The starting design is a 63-residue minibinder that sets a helix and parts of three strands against its target, a glycosyltransferase family 9 protein from the PVC group.

Target: MACLVRLNFVRILIVKLFPAAELFHALPTVHQLRRAYGAKIDWVVHEQGAEMVACFDDVNRVIVYPEDELKHANRQNFRKELHQETYDLVVDLQGAMQSALVCKSARKNRGAEVLGPSFQTEGACFMYTATTGIRDRERHPVVECMDVLRYLDIQTQPIAFPLRFPMPFLAKSLPHSFVACSLDGVRKKDRLTAAFWIETVQRLNHPVVLLGGRDSEELADEVEDSLLDLPIYNFVRQINLAEQGGVMQAAETVIACDALSVHMAAYLRCQTIALFGSGKTTRMQPFDSLCSVIEGSDIEPKAIVAARDELKEQRGEVVSF

Starting design: GLEVTLPYEGDKSVTVRFEIDDNGDEVIYLIFKDGDKEVEEKVTPKEAADTMAKYFDLMLANN

The two are predicted to dock like this:
Amino acid sequence: MACLVRLNFVRILIVKLFPAAELFHALPTVHQLRRAYGAKIDWVVHEQGAEMVACFDDVNRVIVYPEDELKHANRQNFRKELHQETYDLVVDLQGAMQSALVCKSARKNRGAEVLGPSFQTEGACFMYTATTGIRDRERHPVVECMDVLRYLDIQTQPIAFPLRFPMPFLAKSLPHSFVACSLDGVRKKDRLTAAFWIETVQRLNHPVVLLGGRDSEELADEVEDSLLDLPIYNFVRQINLAEQGGVMQAAETVIACDALSVHMAAYLRCQTIALFGSGKTTRMQPFDSLCSVIEGSDIEPKAIVAARDELKEQRGEVVSF
Amino acid sequence: GLEVTLPYEGDKSVTVRFEIDDNGDEVIYLIFKDGDKEVEEKVTPKEAADTMAKYFDLMLANN
């Protein structure tokens, strides 16, 4: 037999635009679609989520949806990118008019289905060839996304979140074992002050990496400046969001308090301590994760240290490299 | 409500707005804007979908 000239791939378009933390909810569905069909996966996402989707191991191509204020060449580029490939299956995991319009505009091979949720369409269902799922507010969003697999009669597999985040060059300076403290979202929680973090870091008695975005810079600087004699590595504003995921993956424990950071750590299967300011339902927590949750008035430096010690004891192991 | 706006030509745009009425039923409006002029129409879900698809293609083609 002569060498095959080309591969005959099933090509699937996933449309899920935002918010960034909720993009992870689609991962098990997309992974099982990729496996069931041997598929190439293209994903349409809003610009704010594009860096994150680029870290989803199953995704072959990211297509950035333009924002309204970016009317010029970005629209032409989006049209070109969207129409570059022809799809055998299109799946709307957003379920809104905007995402449904993208699904309708995409090029499709003969017999290709366009699937979207039956319970979240607002006129969007007329853009689909079929709707999937049923309304059940008690289900986790991960399970809601998986309704597509049931429609396609795909046997459910163990749930996985295949992620690959880059390791920043700056991380070469880190010790073998460290705790990562993600400071995003702390400004909205009165009890997560600089004094709180200073005491927590002191009690951890372990190397600490500070992570976060622009809004965390002042807090991180204050904590670092107050603890100059301790092994503290302030990576805030030094690395991008994807690189923060790489650092989390190498951490012994991740402490986080906003939806995005908690979901990143939990689905990287890090030992995770999540700090929530109020009671959260199972629906709002990371799906099926080994996450220690500390809520409201229970958030104290001693409680965090105790949770870390308990997580380490339960594992009884050194983090593998 | 959720709104989607498609600026499809110069100062012209079409917006779809979704609302829930007092009976819990979805109500859909299309808003056509041309500079200072604005016309709002109550539409069926199918009419909204067909219209928005048409103007989405036009918006992408004109940029």

Along the binder's helix, Pro45, Lys46 and Ala49 meet target Phe126, while Met52, Ala53 and Phe56 lie against the target helix bearing Leu101, and Met59 and Leu60 reach target Arg75 and Arg79. The strands contact target Met97, Leu101 and Glu122.

All structures and outcomes here are computed predictions, not laboratory measurements. Each mutant is compared with the reference, the best design so far.

## Position 56

Valine in place of Phe56 severely compromises predicted affinity. The phenylalanine ring nestles among target Tyr65, Leu101, Val102 and Ser105. Valine is probably too small to fill that space, although the mutant cannot be placed reliably enough to check.

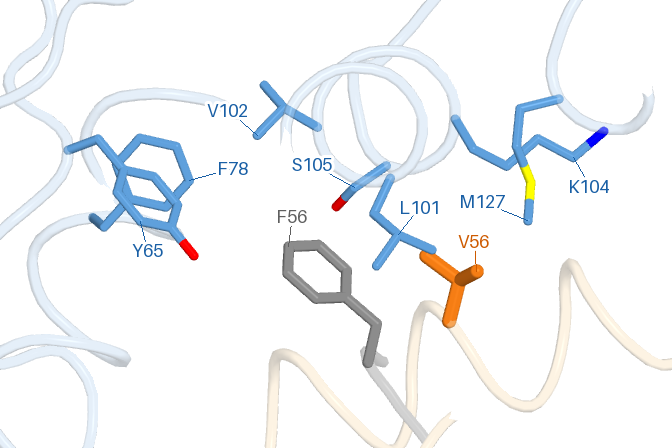
Valine (orange) in place of Phe56 (gray), with target residues including Tyr65, Leu101 and Val102 in blue. Here and below, any dashes link polar atoms that lie close in one sampled model; a bond that most other predictions lack is treated as absent in the text.

## Positions 53 and 63

The verdict on glutamine in place of both Ala53 and Asn63 is reduced predicted binding. Ala53 rests on target Lys104, while Asn63 only grazes target His72, Arg75 and Gln76. The mutant's binding mode is uncertain, and neither mutation can be singled out.

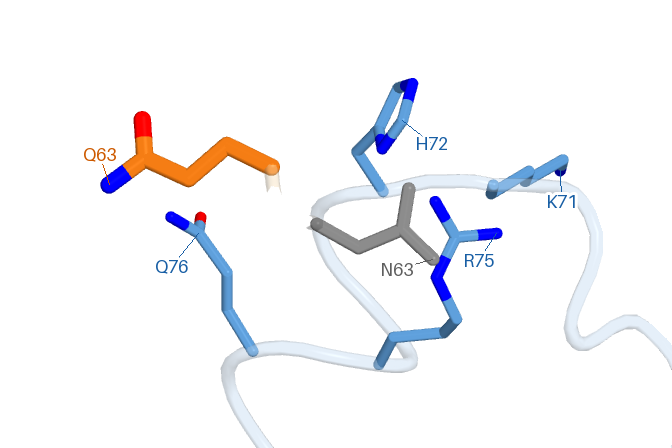
Glutamine in place of Asn63, with target His72, Arg75 and Gln76.

## Positions 4 and 57

Glycine in place of Val4, with proline in place of Asp57: a worse predicted binder. Position 4 loses target Met97, and position 57 its faint contact with target Ser105. Glycine can loosen a strand and proline can break a helix, so either could be responsible.

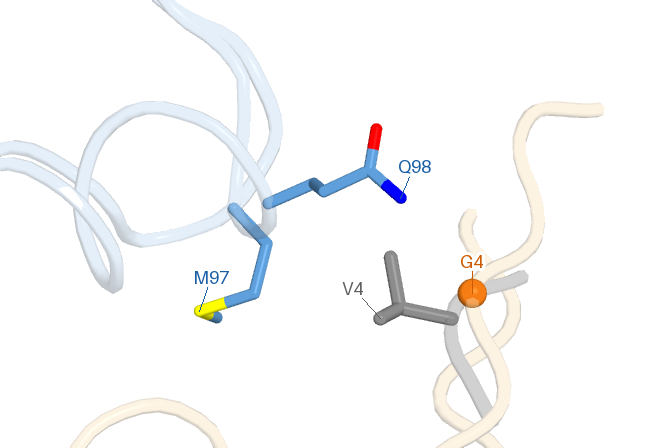
Glycine in place of Val4, with target Met97 and Gln98.

## Position 62

When arginine is introduced in place of Asn62, the modelled complex is about as tight as before. This loop position goes from brushing target Gln76 to making backbone hydrogen bonds with it and target His72, without evident benefit. The starting design remains the reference.

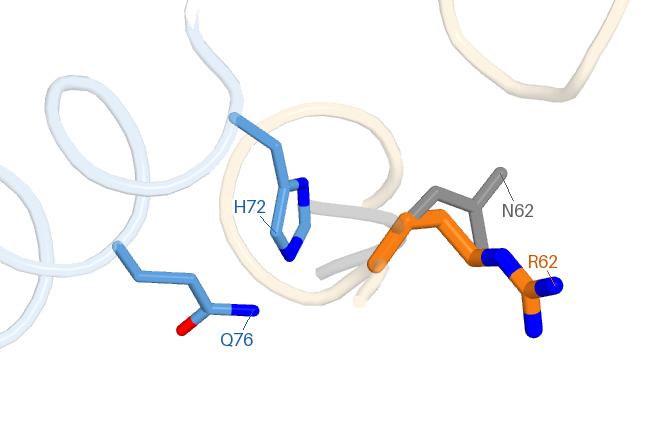
Arginine in place of Asn62, with target His72 and Gln76.

## Position 2

The mutant with arginine in place of Leu2, modelled with the target, is seemingly a much stronger binder. Leucine has no lasting contact, whereas arginine reaches from the first strand to form a salt bridge with target Glu122, the likely source of the gain. Meanwhile, binder Met52 picks up target Met97, and binder Leu6 eases off target Leu101. This mutant becomes the reference.

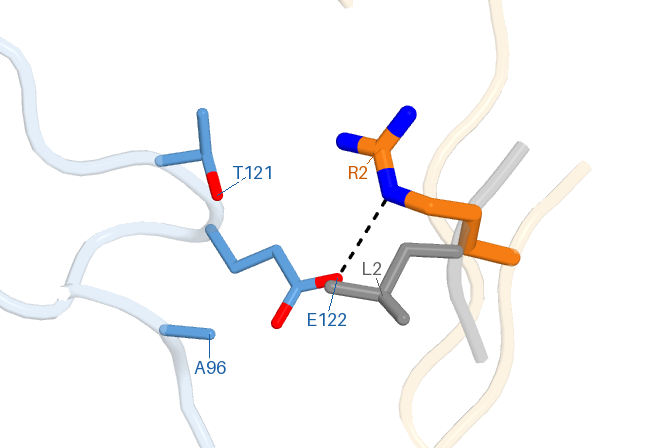
Arginine in place of Leu2, with target Ala96, Thr121 and Glu122.

## Position 52

Leucine in place of Met52 sharply compromises predicted affinity. Methionine spans target Met97 and Leu101, while leucine meets target Met127 instead. Both side chains are hydrophobic, so shape and reach probably make the difference.

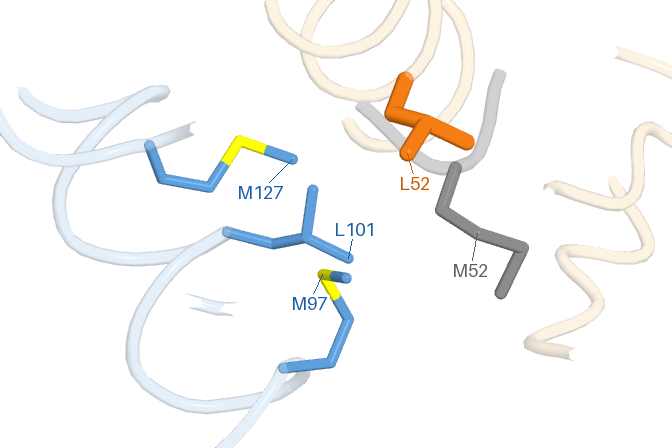
Leucine in place of Met52, with target Met97, Leu101 and Met127.

## Position 6

The verdict on arginine in place of Leu6 is greatly reduced predicted binding. This strand leucine now only skims target Leu101, and the mutant has no dependable placement, so the contacts explain little. A charge may be poorly tolerated beside this hydrophobic patch.

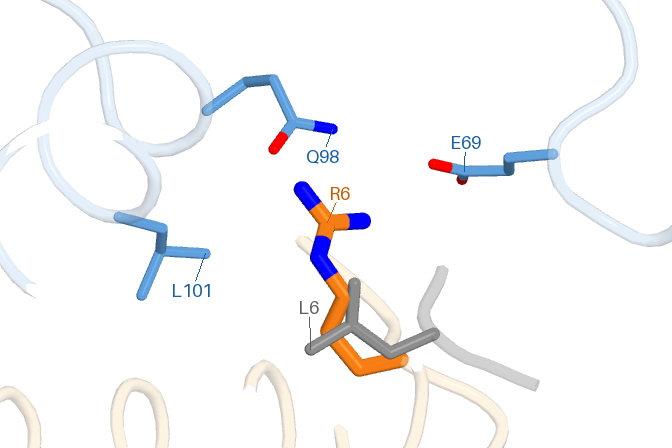
Arginine in place of Leu6, with target Glu69, Gln98 and Leu101.

## Position 52 again

Valine in place of Met52: a far worse predicted binder. Valine keeps target Leu101 but, like leucine, misses target Met97. Methionine's long, unbranched chain seems better able to touch both.

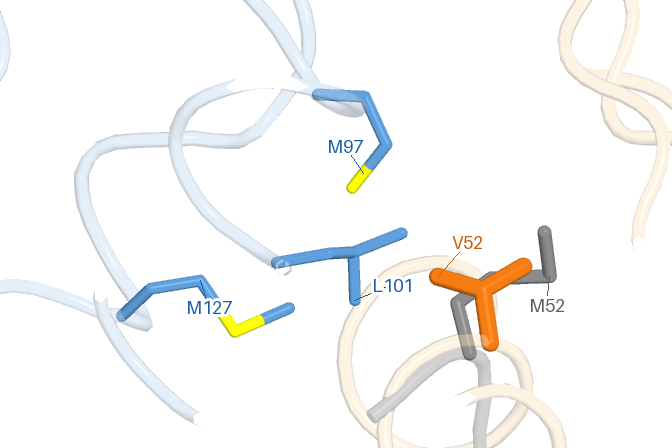
Valine in place of Met52, with target Met97, Leu101 and Met127.

## Position 2 again

When methionine is introduced in place of Arg2, the modelled complex is much weaker. Methionine still lies against target Glu122 but cannot form the salt bridge, and binder Met52 loses its packing. Leucine also fares poorly here, suggesting that charge matters beyond simple contact.

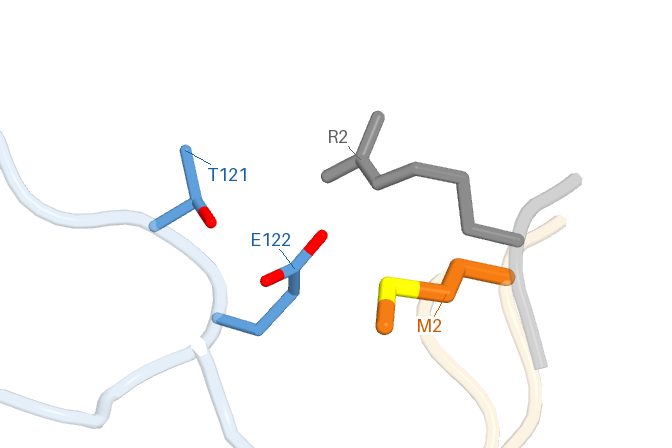
Methionine in place of Arg2, with target Thr121 and Glu122.

## Position 4

The mutant with leucine in place of Val4 is, as modelled, seemingly a stronger binder. The longer side chain trades target Met97 for Gln98, perhaps fitting better between strand and target. Elsewhere, binder Asn63 settles against target His72, while binder Pro7 loses a backbone hydrogen bond to target Arg75. Leu4 joins Arg2 in the reference.

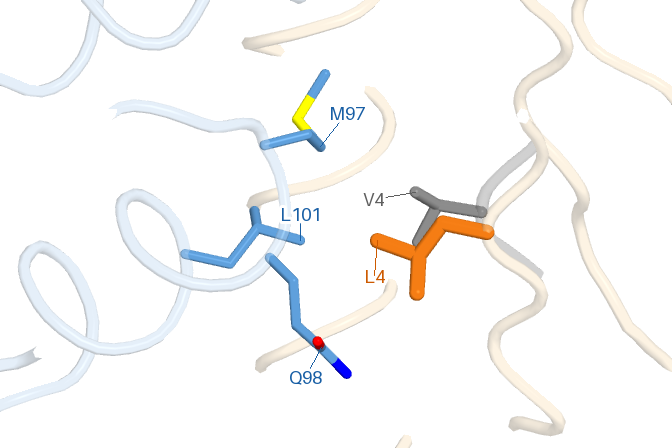
Leucine in place of Val4, with target Met97, Gln98 and Leu101.

## Position 18

Tyrosine in place of Phe18 leaves predicted affinity about the same. This second-strand ring stays against target Glu122 and gains a hydrogen bond to its backbone, but loses target Met97. The changes may cancel, and the reference keeps Phe18.

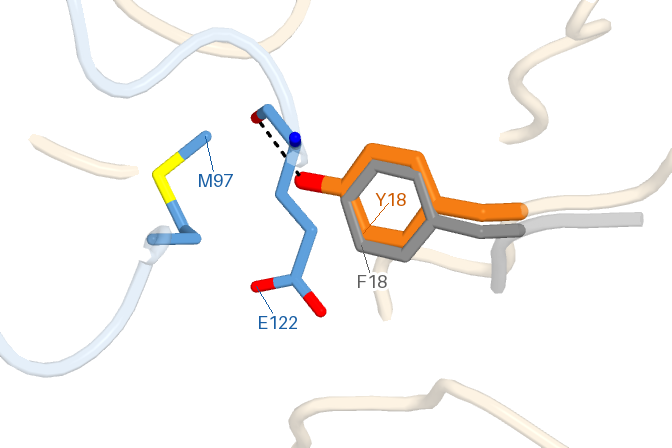
Tyrosine in place of Phe18, with target Met97 and Glu122.

## Positions 28 and 45

The verdict on proline in place of Ile28, with leucine in place of Pro45, is improved predicted binding. Position 28, in the third strand, has no persistent target contact before or after. Position 45 shifts from target Phe126 to the target's loop residues Glu122 and Gly123, while binder Glu26 gains contact with target Thr121 and a hydrogen bond to the Glu122 backbone. A closer fit to this loop may explain the gain, but neither mutation is tested alone. Both enter the reference.

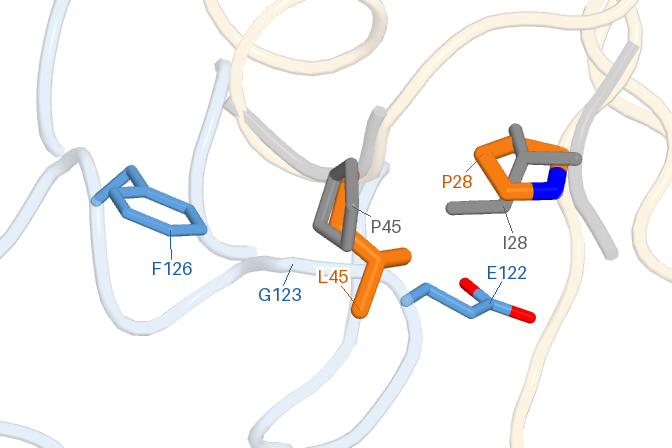
Leucine in place of Pro45 and proline in place of Ile28, with target Glu122, Gly123 and Phe126.

## Positions 26 and 52

Leucine in place of Glu26, with isoleucine in place of Met52: a much worse predicted binder. Leu26 forfeits the hydrogen bond to target Glu122 and scarcely reaches the loop. Ile52 keeps target Leu101 but misses target Met97, as valine does. Either loss could contribute.

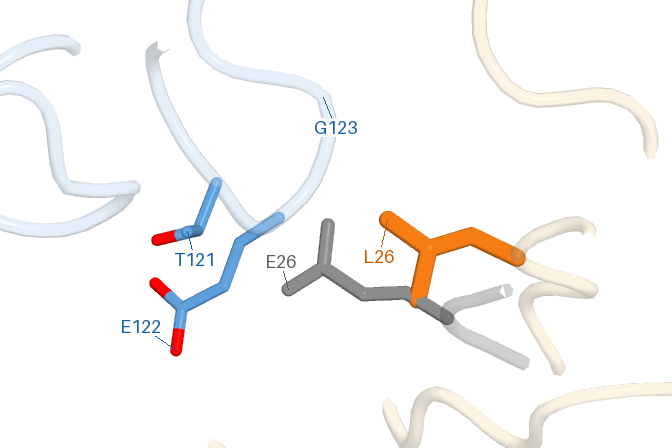
Leucine in place of Glu26, with target Thr121, Glu122 and Gly123.

## Position 60

When glutamine is introduced in place of Leu60, the modelled complex is far weaker. Glutamine still leans on target Arg79 and adds a hydrogen bond to target Ser105, but the backbone hydrogen bond to Arg79 disappears. The new polar contact apparently cannot replace that bond and leucine's nonpolar surface.

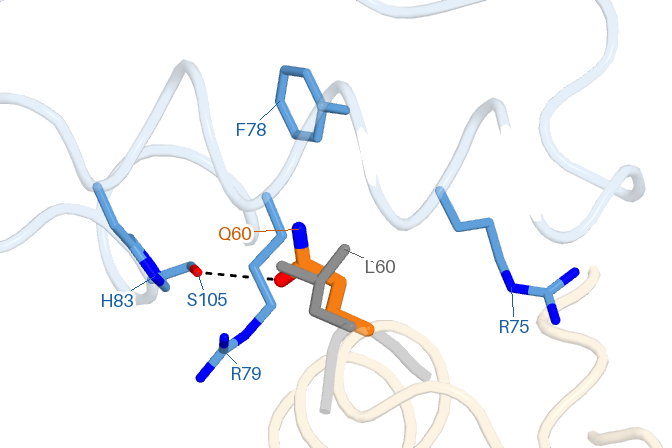
Glutamine in place of Leu60, with target Phe78, Arg79 and Ser105.

## Positions 53 and 63 again

The mutant with histidine in place of Ala53 and threonine in place of Asn63 is, as modelled, seemingly no different as a binder. His53 makes fuller contact with target Lys104, while Thr63 swaps a backbone hydrogen bond to target His72 for contact with target Arg75 and Gln76. Neither mutation is kept.

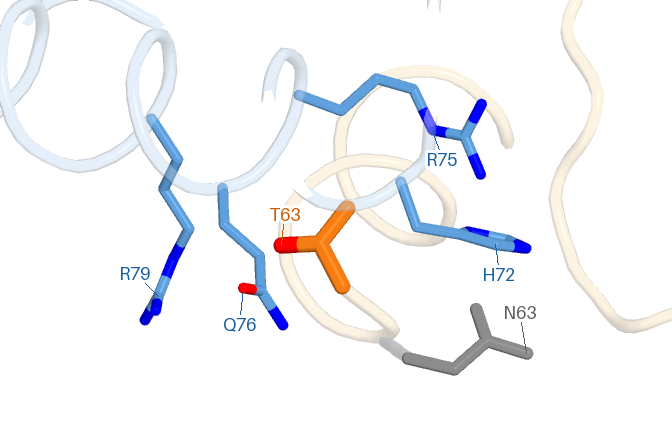
Threonine in place of Asn63, with target His72, Arg75 and Gln76.

## What the target wants

The best design overall carries Arg2, Leu4, Pro28 and Leu45. Its interface is confidently modelled, and it is predicted to bind far better than the starting design.

Final design: GRELTLPYEGDKSVTVRFEIDDNGDEVPYLIFKDGDKEVEEKVTLKEAADTMAKYFDLMLANN

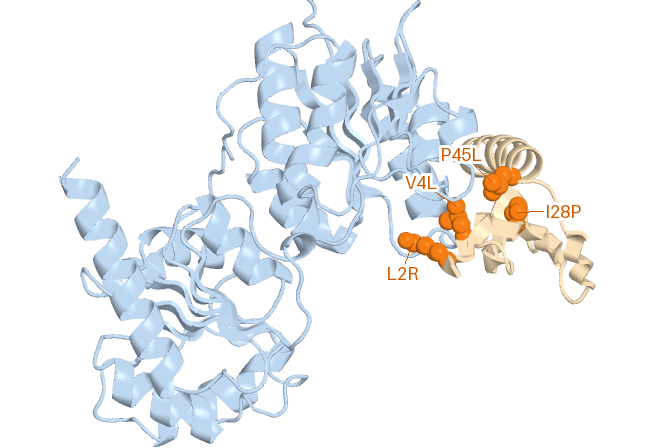
The final complex, with the target pale blue, the binder pale orange and side chains that differ from the start as orange spheres.

The predictions favor a hydrophobic face on the binder's helix: flexible methionine at 52 across target Met97 and Leu101, a large aromatic ring at 56 beside target Tyr65, and leucine at 60 against target Arg79. On the first strand, they favor leucine at 4 and a positive charge at 2 near target Glu122, although that salt bridge is not among the final model's steady contacts. Near the same target loop, they support keeping Glu26 and pairing Leu45 with Pro28, on evidence from double mutants only.

They argue against branched side chains at 52, a small one at 56, a polar one at 60, arginine at 6 and nonpolar residues at 2. An added hydrogen bond, as at 18 or 62, does not by itself ensure better predicted binding.